The target was an HNH endonuclease from Paenibacillus, possibly a single domain of it.

Target sequence: MIGTYCSLYKLCKCCGQSKYYRQFPTRGNRKSSGSSRKNVCRKCERKKPAAPAPQAPPVPRRAKLLRQDRKGMIRMKGKSNNGRPWIQEIEWSLAVLLVEERAAVVVTPYMIRRLYSNDDFRSMIMTRDRHTCRYCGGYGDTIDHIVPKSKGGHTTPVNCVCSCYVCNQSKADQDATGFIEKQRSPV

Starting binder sequence: MDESLAFYIAYNGPEGGLREIIEDLRWVEREMRKKRGDPDAMADLRDQYRHYRRLLRLMRRYLRSR

Co-folded model of the target and the binder:
Amino acid sequence: MIGTYCSLYKLCKCCGQSKYYRQFPTRGNRKSSGSSRKNVCRKCERKKPAAPAPQAPPVPRRAKLLRQDRKGMIRMKGKSNNGRPWIQEIEWSLAVLLVEERAAVVVTPYMIRRLYSNDDFRSMIMTRDRHTCRYCGGYGDTIDHIVPKSKGGHTTPVNCVCSCYVCNQSKADQDATGFIEKQRSPV
Amino acid sequence: MDESLAFYIAYNGPEGGLREIIEDLRWVEREMRKKRGDPDAMADLRDQYRHYRRLLRLMRRYLRSR
């Protein structure tokens, strides 16, 4: 029984209390020999900031602060859905548009950061719009571009809305204001 | 506080922000090696290099003073 007690209880290195092993988060071990558990209990883990720290939205800096290089380019960085960082050079005019349409923020006068991976962007739009189709008011789970990509629209919080599949297919590349009026047509 | 420094701290925390500034400076240094034969690119990269070196000094000062 003593051996069973020792194997079921673990000492928290933060608070010094012996607690049942399930009070310690797992590390996600890949071995079939079992998972190791962290040395800090869940209660003490809650006292720490979530990793990463909650990022308060920075006050938007004006796109006019951006400096283009002699070739009209500026650097943009971001992260893929996997969290892999990437860097690319883009035209200064596109960087300004992305900042103005709230898809990116100014990091330095020489760099912007794209705010959302594709998955994060979708989640933001659905949360913002409460899964409510902008055009018909029904349940939506697709993203529609107010200005279609075929007409130069970009995937940005300003240019994108939640839409149901039917409205999204029916609107396609039409003007959003005109489409909304058609969907609301009086009898 | 410098607005760029504030961004690195807000998005990454202070220690994470230091790491990000170092990585961004290293990116500039790599580009300077790649584009050593292009005077216009080098002029732009030297301006960026000075900017990130200044940010690194400001971040280290911030970390020492808290």

All structures and outcomes here were computed by a structure prediction model, and none was tested experimentally.

Round 1 combined S4Q, W27S and D44N, and predicted binding was greatly reduced. The binder's Ser4 had hydrogen bonded to target Arg61 and the backbone of Val107, its Trp27 had rested against target Arg75 and Ile87, and its Asp44 had formed a salt bridge with target Arg70. The variant could not be placed reliably. A bulkier donor, a missing ring and a neutralized charge were all plausible causes.

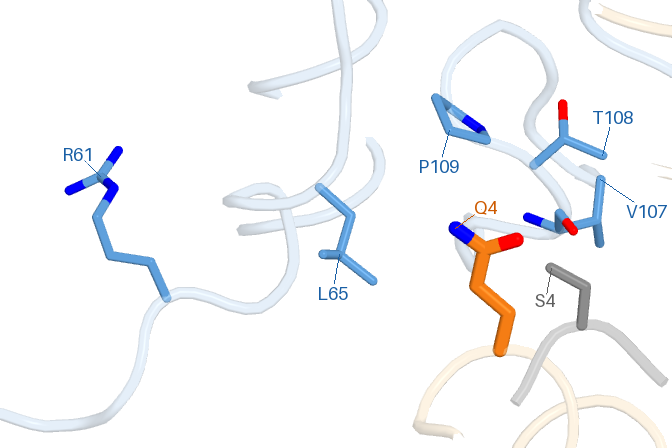
S4Q beside target Arg61, Val107 and Thr108, with the old side chain gray, the new one orange and target residues blue. Dashes in these pictures mark polar contacts in a single prediction; the text goes by what most predictions agree on, which may be fewer bonds.

In round 2, E20Q, W27F and Q48A gave a much lower predicted affinity, with no dependable binding mode. Glutamine could not reproduce the salt bridge from binder Glu20 to target Lys77, and alanine could not supply the hydrogen bond from binder Gln48 to target Arg75. Phenylalanine kept a ring at position 27, but its own effect was hidden by the other edits.

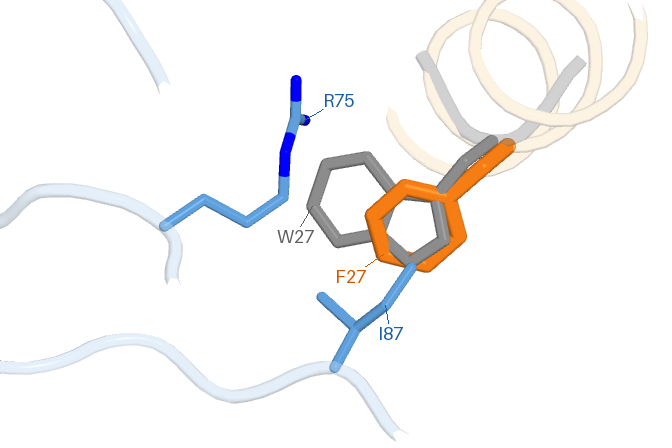
W27F laid onto the earlier pose, near target Arg75 and Ile87.

Round 3 tried F7Y, Q48L and Y52I, a set predicted to be strongly deleterious. On helix 1, the binder's new Tyr7 kept contact with target Val105 but lost Pro58. On helix 3, its Leu48 still lay against target Tyr110, while its Ile52 only grazed Thr108. Hydrogen bonds from both positions to target Arg75 were gone, as was one to Thr108, suggesting that this patch needed polar groups. A new salt bridge between binder Glu20 and target Arg113 did not compensate.

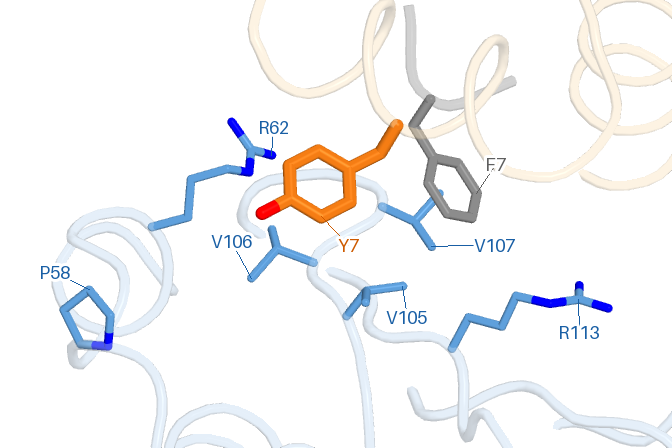
F7Y with target Pro58, Val105 and Val107.

With E3S, K35W and D40W in round 4, predicted binding was sharply reduced, and the model found no convincing complex. Serine removed the charge that had paired binder Glu3 with target Arg61. The tryptophans put bulky rings where binder Lys35 had skimmed target Glu89 and binder Asp40 had met target Arg70, perhaps a poor match for such charged surroundings.

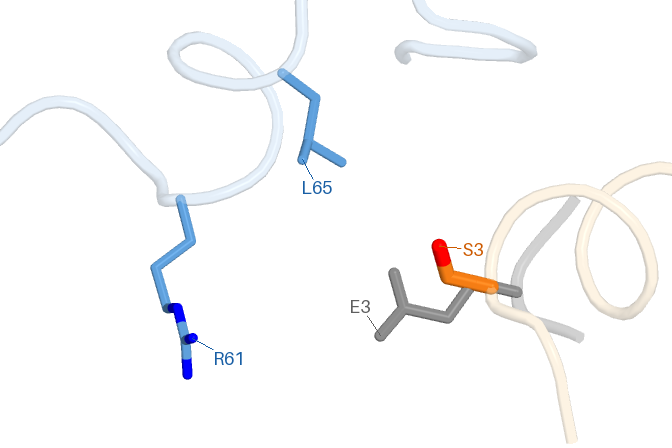
E3S near target Arg61 and Leu65.

Round 5 brought A10S, A43V and Q48K, and predicted affinity was far lower. The binder moved to a different site, with its Ser10 hydrogen bonding to target Thr155, its Val43 against target Tyr21 and its Lys48 only brushing the surface. In the original arrangement, that lysine would have put a positive charge beside target Arg75, which may have discouraged binding there.

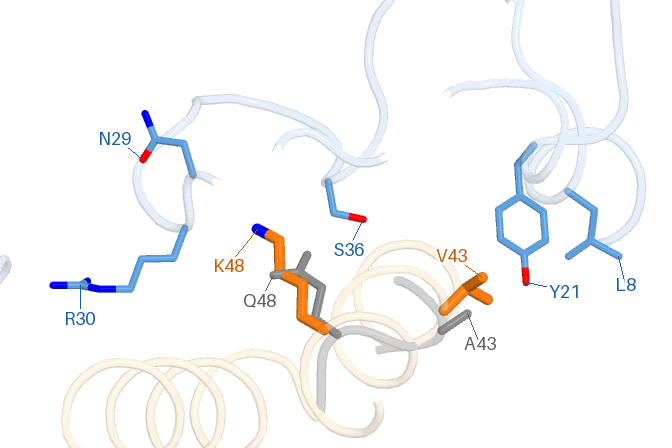
Q48K and A43V near target Tyr21, Asn29, Arg30 and Ser36, with the old binder laid onto the new pose.

The round 6 edits, Y11M, E20A and D38W, were predicted to be highly deleterious. Binder Tyr11 had leaned on target Arg113 and Leu115, while binder Glu20 and the loop residue Asp38 had paired with target Lys77 and Lys71, respectively. No trustworthy pose emerged, possibly because an aromatic face and negative charges were withdrawn together from a basic surface.

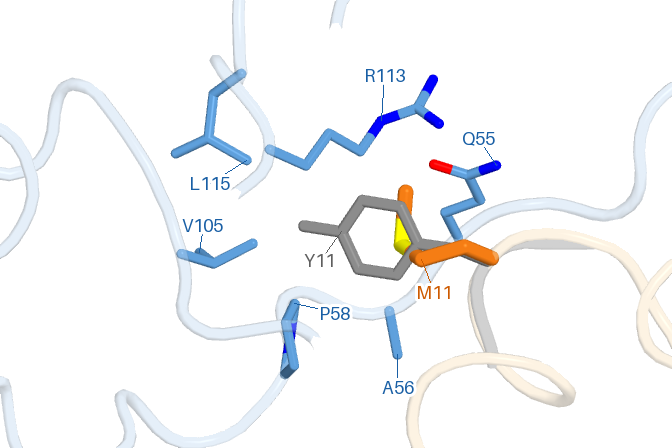
Y11M laid onto the earlier pose, near target Pro58, Arg113 and Leu115.

Y8H and E20D followed in round 7, where predicted binding was heavily reduced and the binder's placement became uncertain. Its Tyr8 had covered target Val107 and Thr108, a job for which histidine is smaller and more polar. Aspartate preserved the charge at binder position 20 but, being one carbon shorter, may have struggled to reach target Lys77.

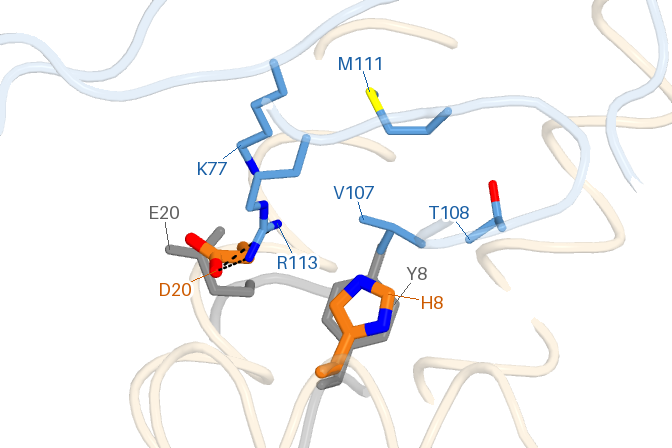
Y8H and E20D with target Lys77, Val107 and Thr108.

For round 8, the edits were Y11A and K35R, and predicted affinity came out much lower. The binder's Arg35 gained a salt bridge with target Glu89. However, its Ala11 made no lasting contact where tyrosine had met target Arg113 and Leu115, and its Glu3 stopped nestling against target Arg61. The lost packing on helix 1 probably outweighed the added ion pair.

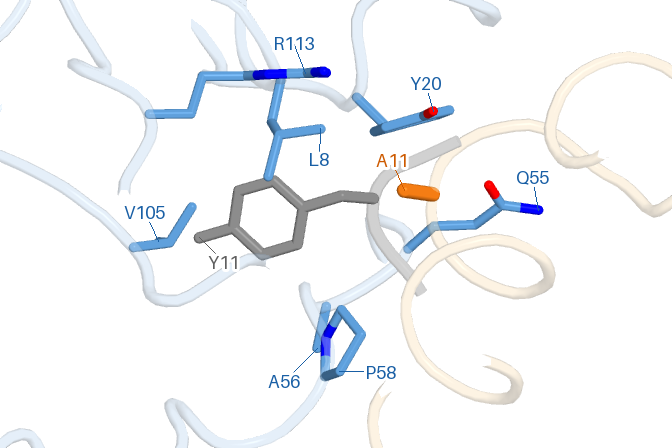
Y11A near target Pro58, Val105 and Arg113.

Round 9 paired D24G with Y52W and was predicted to be severely deleterious, leaving no well-defined complex. Binder Asp24 had formed a salt bridge with target Lys77 and touched Met111. Glycine could offer neither interaction and tends to destabilize helices. Tryptophan, meanwhile, added bulk and lacked the hydroxyl of binder Tyr52, which had hydrogen bonded to target Arg75 and Thr108.

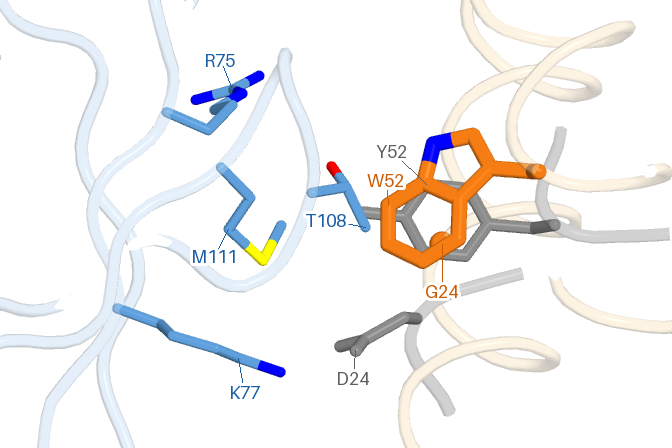
Y52W and D24G with target Arg75, Lys77, Thr108 and Met111.

Predicted binding was also greatly reduced by S4Y and Y52L in round 10. The model could not settle on a pose, so the explanation was tentative. Binder Ser4 had sat close enough to hydrogen bond to the backbone of target Val107, probably leaving little room for a ring. Leucine at binder position 52, like isoleucine earlier, had no polar group to offer target Thr108.

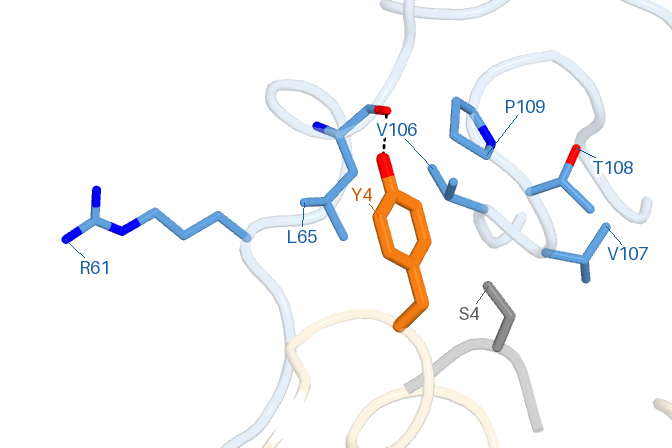
S4Y beside target Arg61, Val107 and Thr108.

Round 11 introduced N12F and D47E, which were predicted to be beneficial. Binder Asn12 had made no persistent contact, whereas Phe12 lay against target Arg113, a residue whose flat, charged end suits an aromatic partner. On helix 3, binder Asp47 had only grazed target Tyr110. The longer Glu47 packed against it, hydrogen bonded to it and reached target Arg67 for a salt bridge. Both edits were carried forward in the new running best.

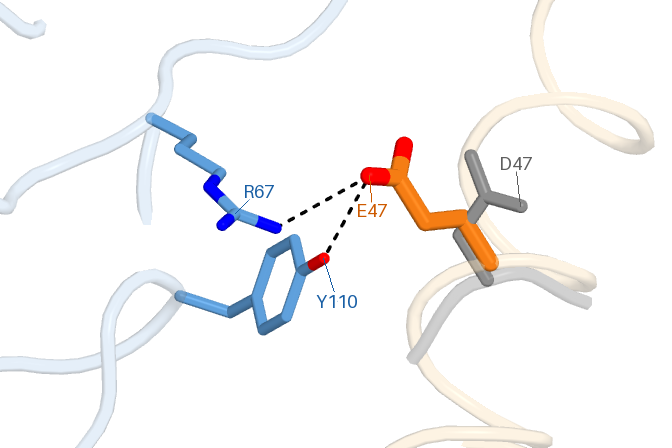
D47E with target Arg67 and Tyr110.

Round 12 applied Y8E, D38G and E47D to that design, and predicted affinity was far lower, with no credible docking. Glutamate replaced the binder ring that had covered target Val107 and Thr108 with a charge, and Asp47 gave up the length that had reached target Arg67. Binder Asp38 had no stable target contact in the running best, so contacts said little about the glycine.

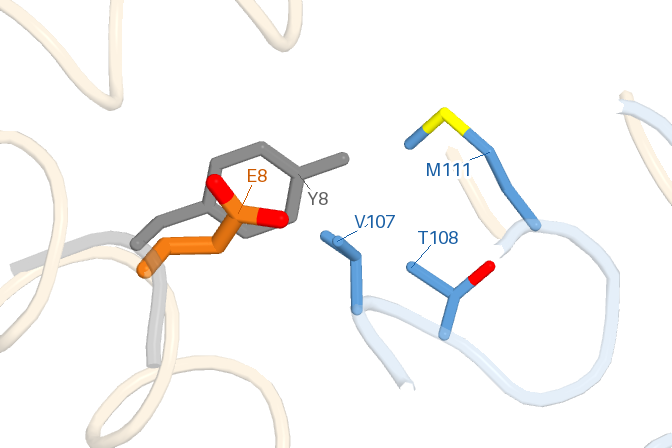
Y8E laid onto the earlier pose, near target Val107, Thr108 and Met111.

In round 13, W27Y, D40E and H51F were made together, and predicted binding was improved. The binder's Tyr27 kept tryptophan's contacts with target Arg75 and Ile87, and its Phe51 kept histidine's with target Thr108, Pro109 and Tyr110. Its Glu40 still touched target Arg70, but without the salt bridge and backbone hydrogen bond that Asp40 had made in the running best.

Elsewhere, binder Phe7 regained contact with target Pro58, and the hydrogen bond to target Arg75 passed from binder Tyr52 to Gln48. These contacts did not clearly explain the gain, although the more hydrophobic Phe51 may have better suited the proline and tyrosine facing it. All three edits stayed in the running best.

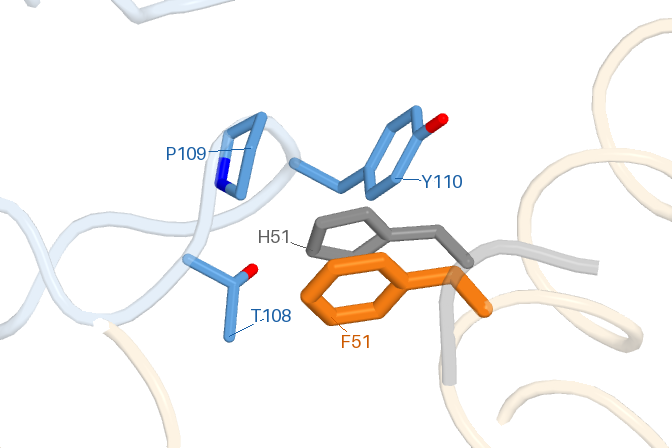
H51F against target Thr108, Pro109 and Tyr110.

Round 14 tested E3L, V28Q and D44A, which were predicted to be strongly deleterious and gave no reliable pose. Leucine removed binder Glu3's charge pairing with target Arg61. Alanine removed binder Asp44's salt bridge to target Arg70 and its ability to hydrogen bond to that residue's backbone, interactions that may have been worth the nearby like charge of target Asp69. Binder Val28 had hardly touched target Arg75, so glutamine might instead have disturbed the binder's own packing.

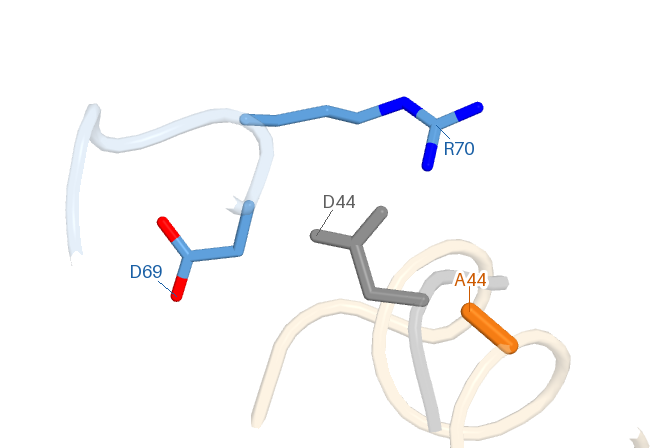
D44A laid onto the earlier pose, near target Asp69 and Arg70.

With D24N and L45F in round 15, predicted affinity was much lower, and the binding mode was again unresolved. Asparagine kept the shape of binder Asp24 but not its charge, ruling out the salt bridge to target Lys77. Binder Leu45 had only skimmed target Arg75, and a larger ring there could have crowded either that arginine or the neighboring binder helix.

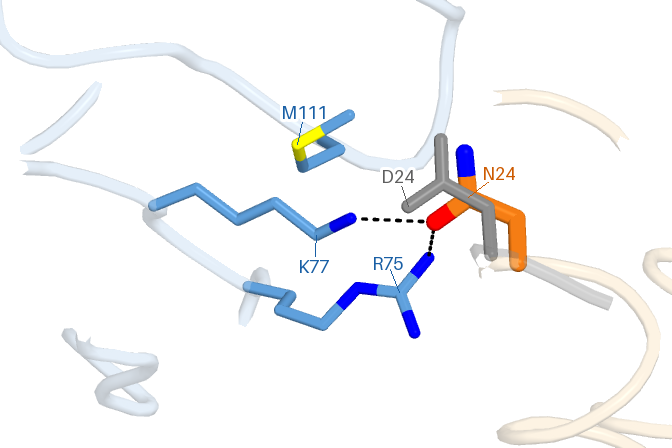
D24N with target Arg75, Lys77 and Met111.

Round 16 combined E20M and E47D, and predicted binding was greatly reduced. The binder stayed at the site, but its Met20 made only glancing contact with target Lys77, where glutamate had formed a salt bridge. Its Asp47 lost the salt bridge to target Arg67 and the hydrogen bond to Tyr110, which it now just brushed. This suggested that both charge and reach mattered, though the two edits' shares could not be separated.

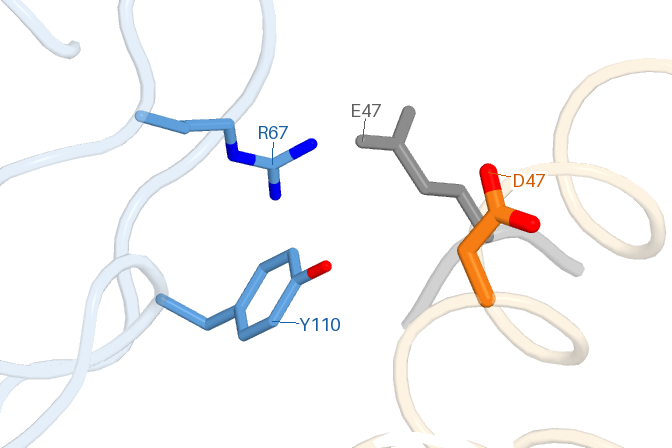
E47D with target Arg67 and Tyr110.

The best design overall was the one from round 13, carrying N12F, W27Y, D40E, D47E and H51F. Its predicted binding was greatly improved over the start, and its interface was modelled with confidence.

Final binder sequence: MDESLAFYIAYFGPEGGLREIIEDLRYVEREMRKKRGDPEAMADLREQYRFYRRLLRLMRRYLRSR

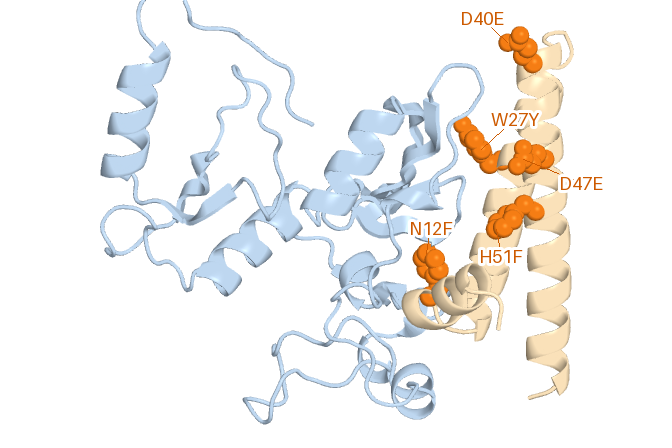
The final complex, with the target pale blue, the binder pale orange and side chains that differ from the start as orange spheres.

Since every round changed several residues, the lessons for individual positions remained inferences. The predictions favored acidic binder side chains facing the target's basic ones: Glu3 at Arg61, Glu20 and Asp24 at Lys77, Asp44 at Arg70, and Glu47, with its extra reach, at Arg67. They also favored aromatic binder residues over the surfaces between these charges: Phe7 and Tyr8 on the target strand from Val105 to Thr108, Tyr11 and Phe12 at Arg113, Tyr27 at Arg75 and Ile87, and Phe51 at Pro109 and Tyr110. Hydrogen bonds completed the modelled fit, from the binder's small Ser4 to target Arg61, its Gln48 to Arg75 and its Tyr52 to Thr108.

The predictions disfavored sets of edits that neutralized or shortened those acids, stripped the rings from binder positions 8 or 11, enlarged position 4, or replaced Gln48 or Tyr52 with nonpolar residues. What they rewarded was keeping that network largely intact while extending side chains toward target residues just out of reach.